The target is a bacterial carbamoyl-phosphate synthase (glutamine-hydrolyzing), or possibly one domain of it: MVNSTLKKFLINKIPVFGICLGHQLLAHALNCKTKKMHKGHRGANHPVKNLKTSKVEITSQNHGFEVIKKSIPKNVEITHVSLFDNSIEGISSKKSIAFSVQYHPEASPGPHDSNYMFNKFINLIKENAKKNGY

The starting design is an 88-residue minibinder: QSRNYGILIVPKPKDFEKGKIYFYLGSENRPEPIGVPASSFSELKKVLKEKEDEMDEGEKEAAKQLLKMIKNSSDEEFEELLKILKNQ

Predicted structure:
């Protein structure tokens, strides 16, 4: 039910930002597959590499499922990976205004501004509006 | 910890209730997320408080994280986002 609603958002170019469970729901809506991890990721101080910036973010994790790398379709880009096991920690759609992270960005020791992930989402919306005449 | 939660931020003022953005709070223990429509961050904070009695632990955690994400966001920023979405 949530998956069909989310697919409608993606088809209609409605901006979507997913976190943790929302990352897995977005991945499924983008036709990726997920699998249960043997032990999962739980705890603070989990290094995640942002593949677009090459920077490492120290993250807080609490999940038992991961997106299967070989299930990623051509229109989906992997944006973040765990440095512990190379599992997917973030994705972005090439066709729709959608991205997600598996980790909890609000607990990261990164920028002092608690809004930084929301600001990234707003900036993505603004950039897409400019590109498409919004 | 029942912390497998999700936040879907969906700015959709044209197709749902005009002038609102829908925030969906998901929990692994619910078949559907709770939709929280809001026309401002101030309203979002109020509605989250009003719906607290309907939320399970996962939904409450999602709400807490959403509130952290918008802690320093202004209602003027919300209005700018709505304007961008209207003018597409």
């Amino acid at each position: 039910m949530v998956n069909s609603t989310l697919k409608k958002f993606l088809i209609n170019k409605i901006p979507v930002f997913g976190i943790c469970l929302g990352h897995q729901l977005l991945a499924h809506a983008l036709n990726c597959k997920t699998k249960k991890m043997h032990k999962g990721h739980r705890g603070a101080n989990h290094p995640v590499k942002n593949l677009k910036t090459s920077k490492v973010e120290i993250t807080s994790q609490n999940h038992g499922f991961e997106v299967i790398k070989k299930s990623i379709p051509k229109n989906v880009e992997i944006t973040h990976v765990s440095l512990f096991d190379n599992s997917i920690e973030g994705i972005s759609s090439k066709k729709s205004i959608a991205f997600s992270v598996q980790y909890h960005p609000e607990a990261s020791p990164g920028p002092h501004d608690s809004n930084y992930m929301f600001n990234k989402f707003i900036n993505l919306i603004k950039e897409n509006a400019k590109k498409n005449g919004y | 910890q029942s912390r497998n939660y999700g936040i879907l931020i969906v700015p959709k003022p044209k197709d749902f209730e005009k002038g609102k953005i829908y925030f969906y709070l998901g929990s692994e223990n619910r078949p559907e997320p709770i939709g929280v429509p809001a026309s401002s961050f101030s309203e979002l904070k109020k509605v989250l408080k009003e719906k607290e009695d309907e939320m399970d632990e996962g939904e409450k955690e999602a709400a807490k994280q959403l509130l952290k994400m918008i802690k320093n966001s202004s209602d003027e920023e919300f209005e700018e986002l709505l304007k961008i979405l209207k003018n597409q």

The site includes a target strand running from Val16 to Ile19, helices bearing Phe9, Leu21, Leu25 and Phe118 to Lys126, and a more polar patch around Asn62 and His104. All structures and binding changes here are computed predictions, not measurements.

Each candidate is compared with the parent sequence, meaning the best design so far. The starting design has no reliable placement on the target, so its residues have no contacts to report.

## Candidate 1: P11E, Q65Y

P11E puts a charge in the binder's first strand, and Q65Y puts an aromatic ring in its second helix. The variant looks like a worse binder than the parent sequence in the prediction. Its placement stays uncertain, so contacts cannot say why.

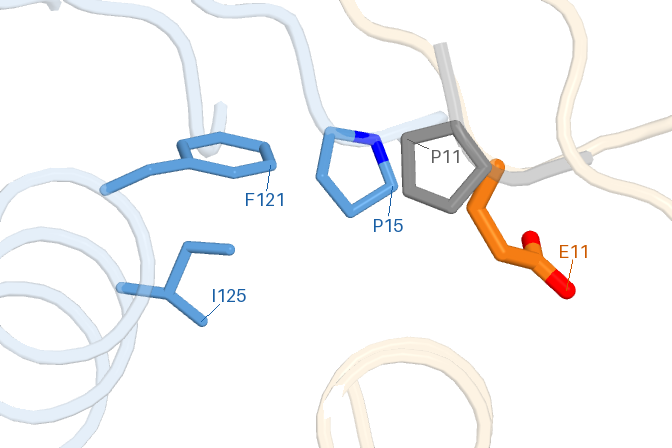
P11E near target Pro15, Phe121 and Ile125, with the old side chain gray, the new one orange and target residues blue. Each close-up shows one of several predicted models, with close polar atoms joined by dashes; a bond that most other predictions lack is treated as absent in the text.

## Candidate 2: G26P, Q65S

G26P alters the binder's second strand, while Q65S shortens a helix side chain. Together they decrease predicted affinity, again without a dependable pose. Proline lacks a backbone NH and often disrupts strands, which may contribute.

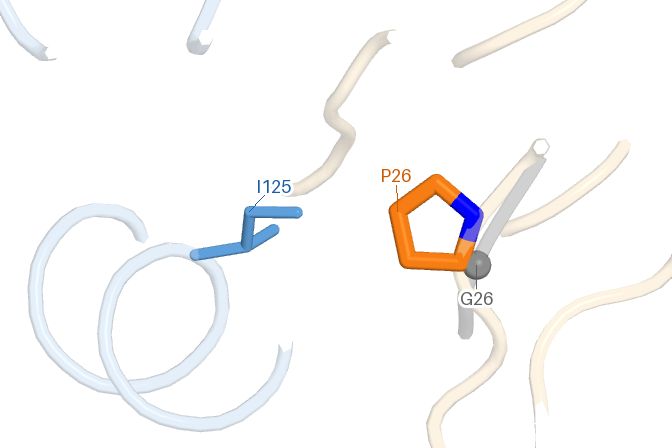
G26P and target Ile125, with the old binder superimposed on the new pose.

## Candidate 3: R3Q, G6I

R3Q removes a charge from the binder's opening loop, and G6I adds a branched side chain to the first strand. Predicted engagement with the target fades. There is no trustworthy interface to explain it.

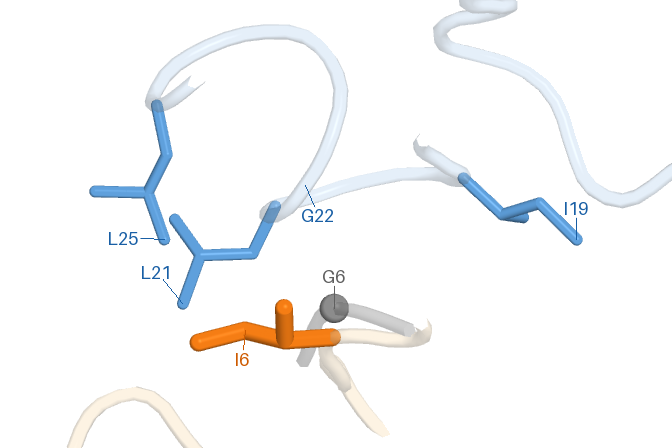
G6I with target Ile19, Leu21, Gly22 and Leu25.

## Candidate 4: R3M, E28Q

These mutations neutralize two binder loop residues. The variant is modelled as neither a better nor a worse binder than the parent sequence. Its position remains unresolved, and the parent stays.

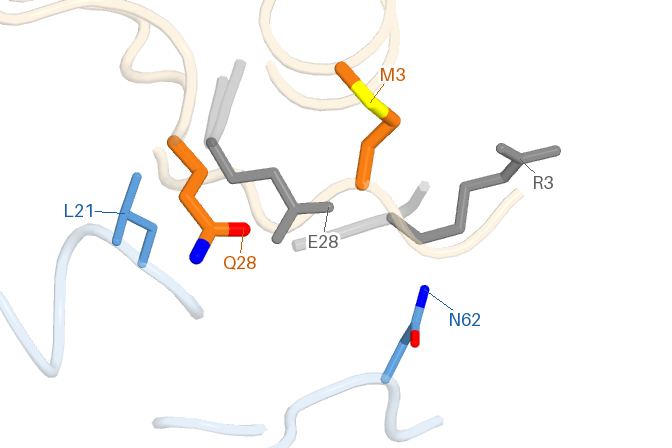
R3M and E28Q with target Leu21 and Asn62.

## Candidate 5: I7L, I84D

I7L moves a side-chain branch in the first strand, and I84D makes a hydrophobic position in the third helix acidic. The change lowers computed affinity. Aspartate is a poor helix former, but without a settled pose that explanation is a guess.

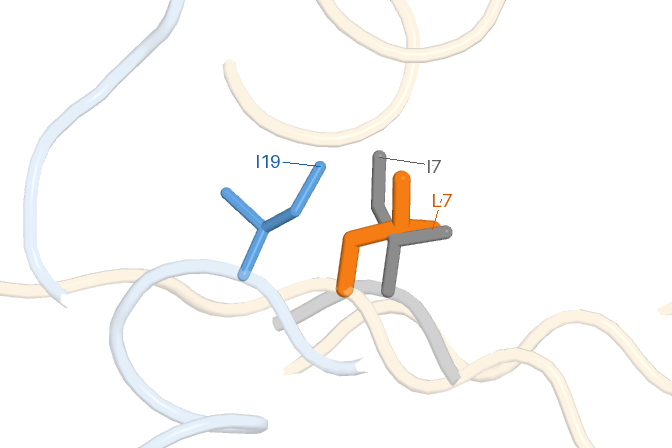
I7L beside target Ile19.

## Candidate 6: Y24V, E32W

Y24V takes a ring from the binder's second strand, and E32W adds one to a loop. Engagement is predicted to weaken. The model still cannot place the binder, leaving the cause open.

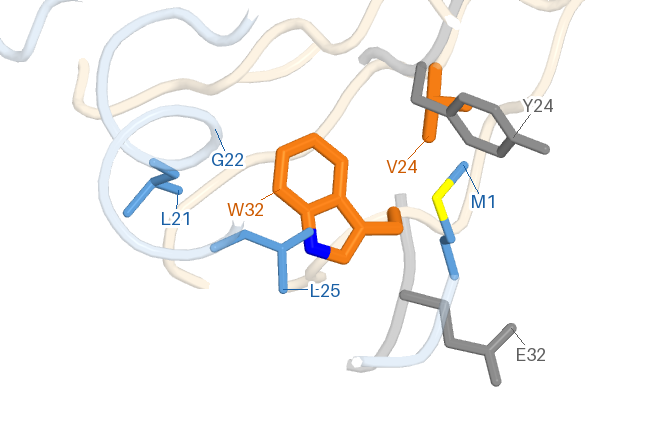
E32W and Y24V with target Met1, Leu21, Gly22 and Leu25, the old binder overlaid on the new pose.

## Candidate 7: V10W, D15I

V10W enlarges a first-strand residue, and D15I makes a nearby loop position hydrophobic. This looks like a poorer predicted binder than the parent sequence. The extra nonpolar surface yields no definite pose.

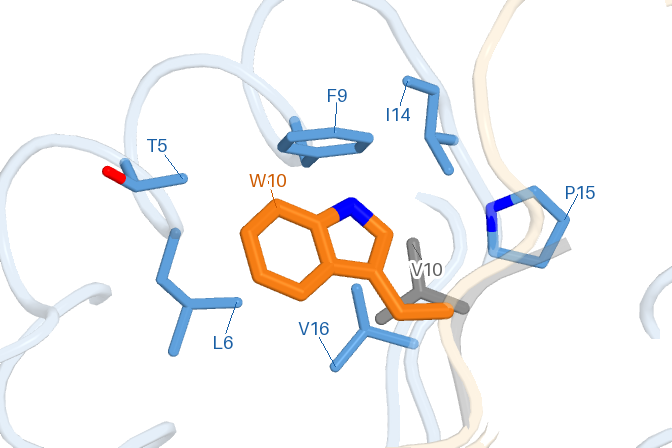
V10W with target Leu6, Phe9, Ile14 and Val16.

## Candidate 8: P11A, G26L

P11A replaces the first strand's proline, and G26L gives the second strand a hydrophobic side chain. Neither old residue has an assignable contact. The pair greatly increases predicted affinity and becomes the parent sequence.

A defined interface appears. Binder Ala11 rests against target Pro15 and forms a backbone hydrogen bond with it, while binder Leu26 contacts target Leu21 and Leu25. Replacing proline frees a backbone NH, plausibly helping the binder's first strand pair with the target's. Glutamate also freed it in candidate 1, so small size or the accompanying leucine may matter too. Neither mutation is tested alone.

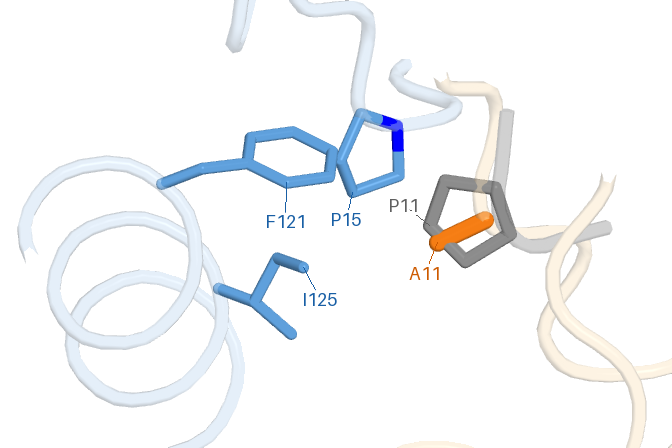
P11A with target Pro15, Phe121 and Ile125.

## Candidate 9: V10K, F41I

Binder Val10 touches target Phe9 and Val16, and Phe41, in the binder's first helix, leans on target Phe118. With V10K and F41I, predicted engagement falls sharply.

Lys10 keeps target Phe9 and trades Val16 for Ile14, while Ile41 has no lasting contact. Binder Met69 and Ile70 gain contacts with target Phe17 and Phe118, respectively, but Ala11 loses its backbone bond and Leu8 loses target Met1 and Gly22. A charge among hydrophobic residues and a missing aromatic ring could each unsettle the strand pairing.

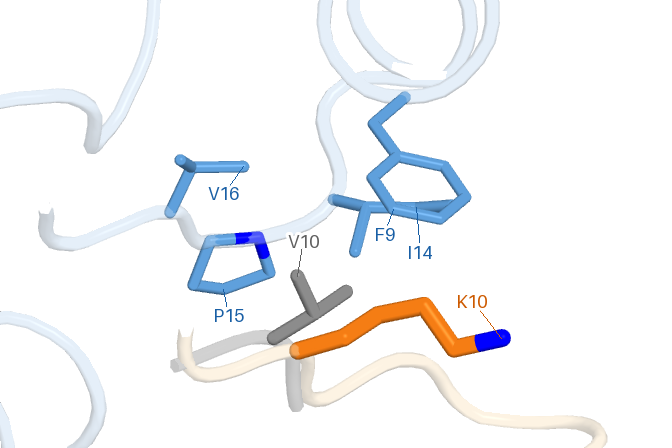
V10K with target Phe9, Ile14, Pro15 and Val16.

## Candidate 10: A11T, L81F

Binder Ala11 is hydrogen-bonded to target Pro15, and Leu81, in the third helix, sits against target Ile122 and Ile125. The A11T, L81F variant is predicted to bind far worse than the parent sequence.

Thr11 only grazes target Ile14 and Pro15, without the backbone bond. Phe81 reaches target Phe118, Phe121 and Ile122 but leaves Ile125, and binder Gln65 loses its packing against target His104. Both replacements are bulkier and may push the binder out of position.

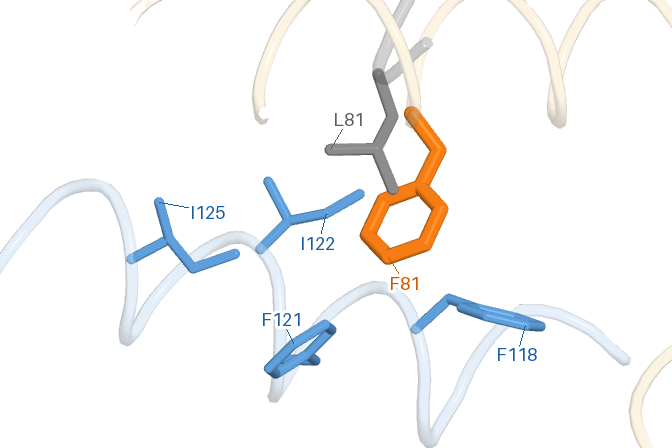
L81F with target Phe118, Phe121, Ile122 and Ile125.

## Candidate 11: G6S, L26I

Binder Gly6 brushes the target from Ile19 to Gly22, and Leu26 covers target Leu21 and Leu25. G6S and L26I look conservative, yet they cut predicted affinity drastically.

The binder no longer has a reliable pose. There may be no room for a side chain at position 6, consistent with G6I earlier, or isoleucine may fit position 26 poorly.

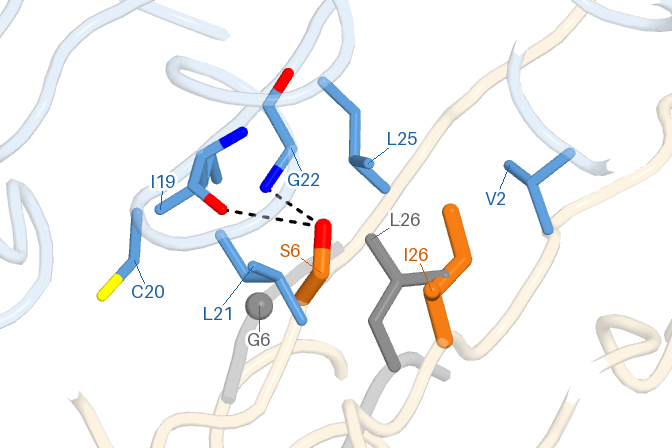
G6S and L26I with target Ile19, Cys20, Leu21, Gly22 and Leu25.

## Candidate 12: R3P, I7V

Binder Arg3 skims target Asn62, while Ile7 meets target Ile19 through both packing and a backbone hydrogen bond. With R3P and I7V, predicted engagement strengthens, and this becomes the parent sequence.

Val7 keeps the same interactions, Pro3 makes no consistent contact, and binder Ile70 now reaches target Phe118. A smaller strand residue may seat the binder more closely, or proline may stiffen the loop, but the contacts do not settle it.

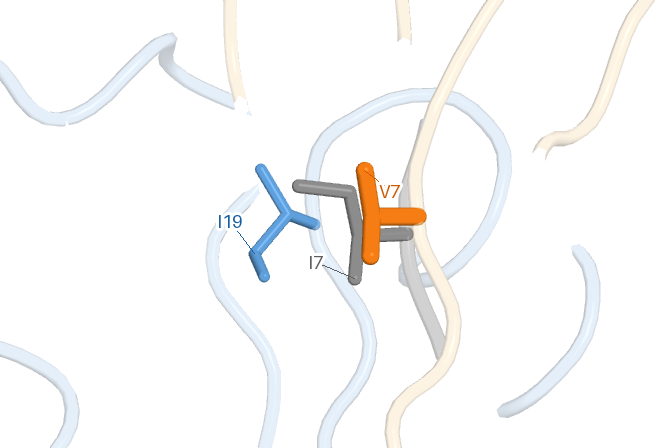
I7V beside target Ile19.

## Candidate 13: Y5D, Q88E

Binder Tyr5 makes a backbone bond with target Leu21, and both lies against and hydrogen-bonds to target His104. The binder's terminal Gln88 lightly touches target Ile125 and Asn128. The Y5D, Q88E variant is modelled as a weaker binder than the parent sequence.

Asp5 retains only the backbone bond, and Glu88 has no persistent partner. Binder Gln65 also loses its hydrogen bond to target His104, and Ile70 leaves target Phe118. Removing the ring from His104 seems the likelier cause.

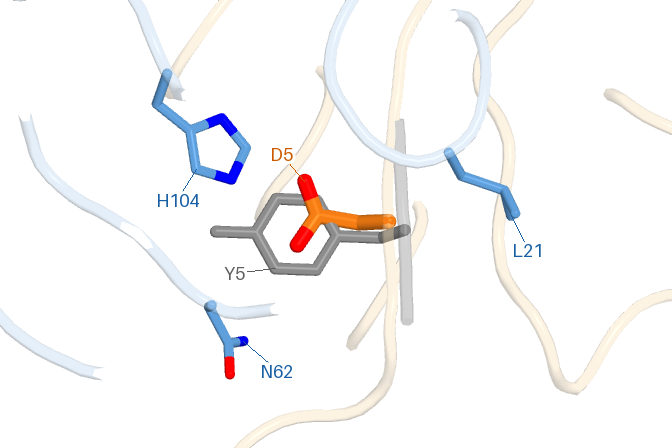
Y5D with target Leu21, Asn62 and His104.

## Candidate 14: N4Q, L82I

Asn4, in the binder's opening loop, has only glancing contact with target Leu21 and Asn62 to Gly64. Binder Leu82, in the third helix, has no regular partner. N4Q and L82I raise predicted affinity, and both are carried forward.

Gln4 settles against target Leu21, Asn62 and His63, probably helped by its extra length. Ile82 stays off the interface, but binder Glu77 now touches target Ile122 and forms a salt bridge with Lys126. Either mutation could contribute, and the gain comes despite binder Tyr5 losing its hydrogen bond to target His104.

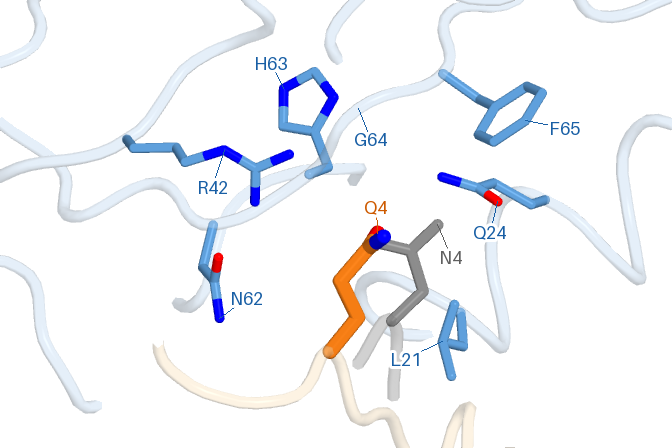
N4Q with target Leu21, Arg42, Asn62, His63 and Gly64.

## Candidate 15: I9A, Q65E

Binder Ile9 forms a backbone bond with target Phe17 and nestles among Phe17, Phe118 and Phe121. Binder Gln65 touches target Ile19 and His104, hydrogen-bonding to the latter. With I9A and Q65E, predicted engagement drops steeply.

Ala9 keeps the backbone bond but loses target Phe118. Glu65 keeps target His104, loses Ile19 and lies near the like-charged Glu106. Binder Leu8 and Phe16 also shed contacts. An underfilled aromatic cluster and charge repulsion probably outweigh a new salt bridge from binder Lys68 to target Glu106.

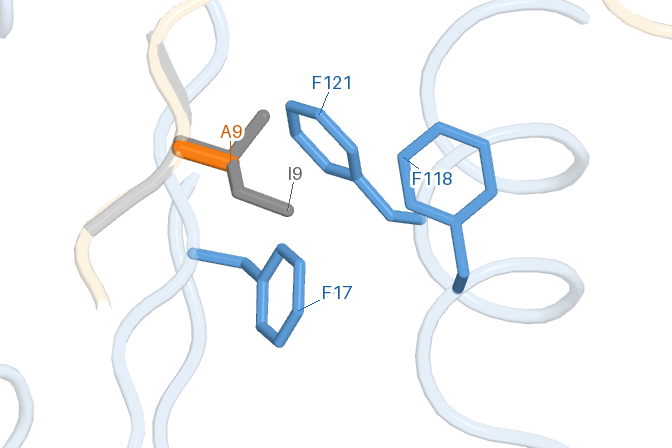
I9A with target Phe17, Phe118 and Phe121.

## Candidate 16: A11T, I84F

Binder Ala11 now touches target Phe121 as well as Pro15, and Ile84 lies along target Lys126. The A11T, I84F variant looks like a much worse binder than the parent sequence in the model.

No dependable pose survives. A11T has now accompanied large losses with different partner mutations, which suggests, without proving, that this position is too tight for threonine.

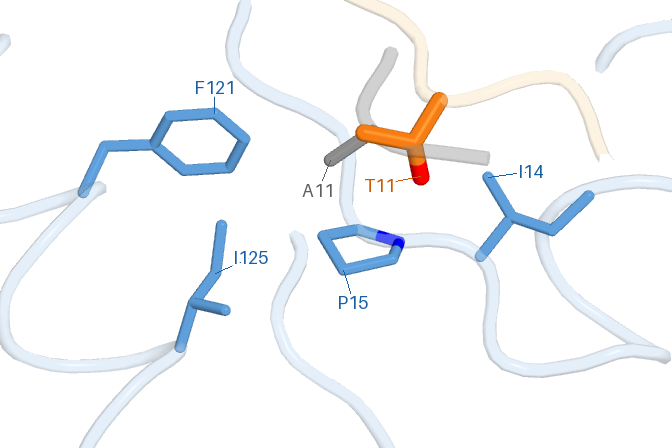
A11T with target Ile14, Pro15, Phe121 and Ile125.

## Candidate 17: E77K, L85F

Binder Glu77 touches target Ile122 and pairs with Lys126, while binder Leu85 just reaches target Ile125. E77K and L85F reduce computed affinity.

Lys77 still touches Ile122 but puts a positive charge beside Lys126, and Phe85 finds no stable contact. Binder Ser2 and Gln4 also lose interactions with target Asn62. Turning attraction into repulsion is the simplest explanation.

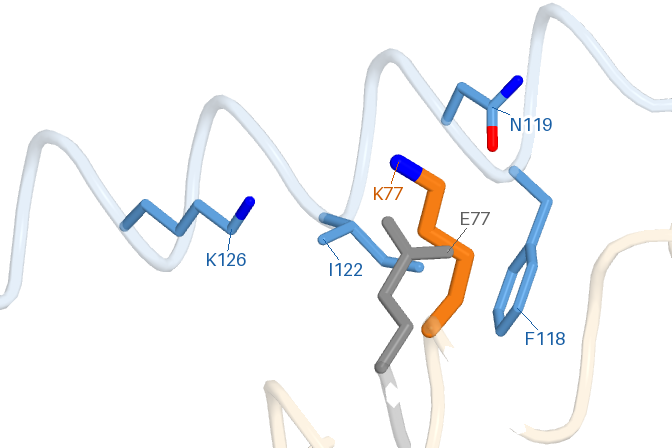
E77K with target Phe118, Asn119, Ile122 and Lys126.

## Candidate 18: Q65K, E80H

Binder Gln65 contacts target Ile19 and His104, and Glu80, in the third helix, makes a salt bridge with target Lys126. With Q65K and E80H, engagement is expected to fade.

Lys65 gains a salt bridge with target Glu106 and still touches His104, but loses Ile19 and the hydrogen bond. His80 hardly reaches Lys126, and binder Gln4 slips off target Asn62. The new charge pair apparently does not repay these losses.

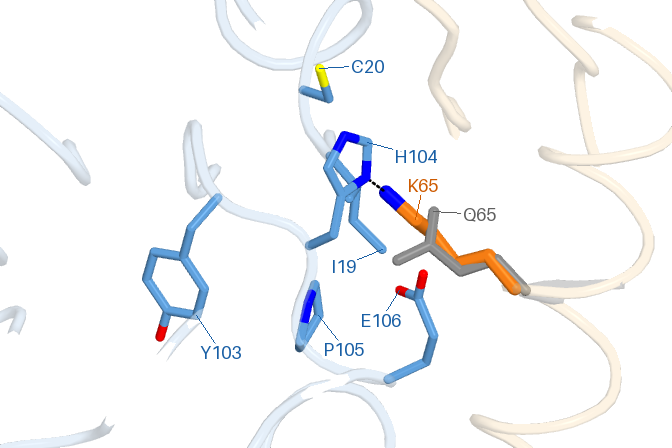
Q65K with target Ile19, His104, Pro105 and Glu106.

## Candidate 19: V7M, I9M

Binder Val7 pairs with target Ile19, and Ile9 occupies the target's phenylalanine cluster. The V7M, I9M variant is predicted to be a worse binder than the parent sequence.

Both methionines keep the old contacts, but binder Leu8 loses target Leu6 and Val16, and Ile70 loses target Phe118. Beta-branched residues favor strands, so flexible methionines may hold this one less firmly.

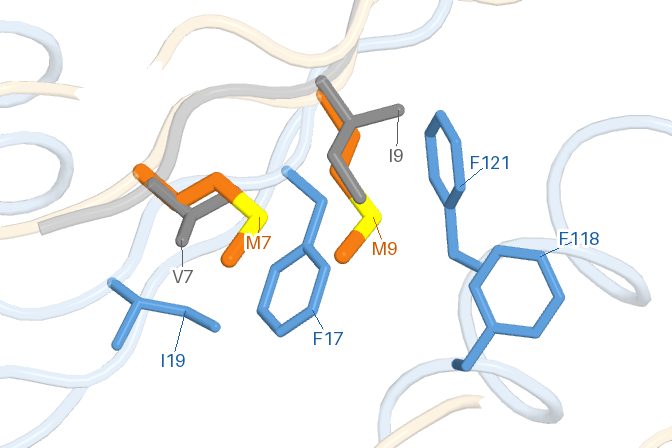
I9M and V7M with target Phe17, Ile19, Phe118 and Phe121.

## What the predictions favor

The best design is candidate 14, carrying R3P, N4Q, I7V, P11A, G26L and L82I. It has a confidently modelled interface and is predicted to bind far better than the start: QSPQYGVLIVAKPKDFEKGKIYFYLLSENRPEPIGVPASSFSELKKVLKEKEDEMDEGEKEAAKQLLKMIKNSSDEEFEELIKILKNQ

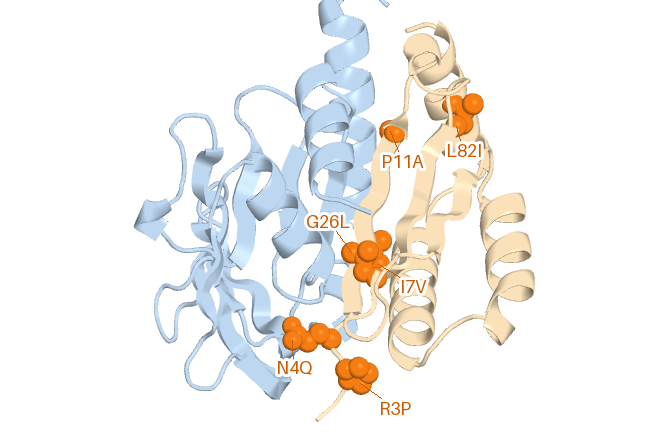
The whole final complex, with the target pale blue, the binder pale orange and side chains that differ from the start as orange spheres.

The predictions favor a binder strand whose positions 5, 7, 9 and 11 make backbone hydrogen bonds with target Leu21, Ile19, Phe17 and Pro15, respectively. Along it they prefer tyrosine at 5 against target His104, glycine at 6, beta-branched hydrophobic residues at 7 and 9, and a small alanine at 11.

Around that strand, binder Leu8, Val10, Leu26, Phe41, Met69, Ile70 and Leu81 cover the target's hydrophobic surface. At the polar edges, the favored residues are glutamine at 4 by target Asn62 and His63, neutral glutamine at 65 by His104, and glutamates at 77 and 80 facing Lys126.

The models argue against proline or extra bulk at binder position 11, a side chain at 6, shrinking 9 or 41, charge at 10, and like charges beside target Glu106 or Lys126. Since the mutations all come in pairs, each single-position preference remains an inference.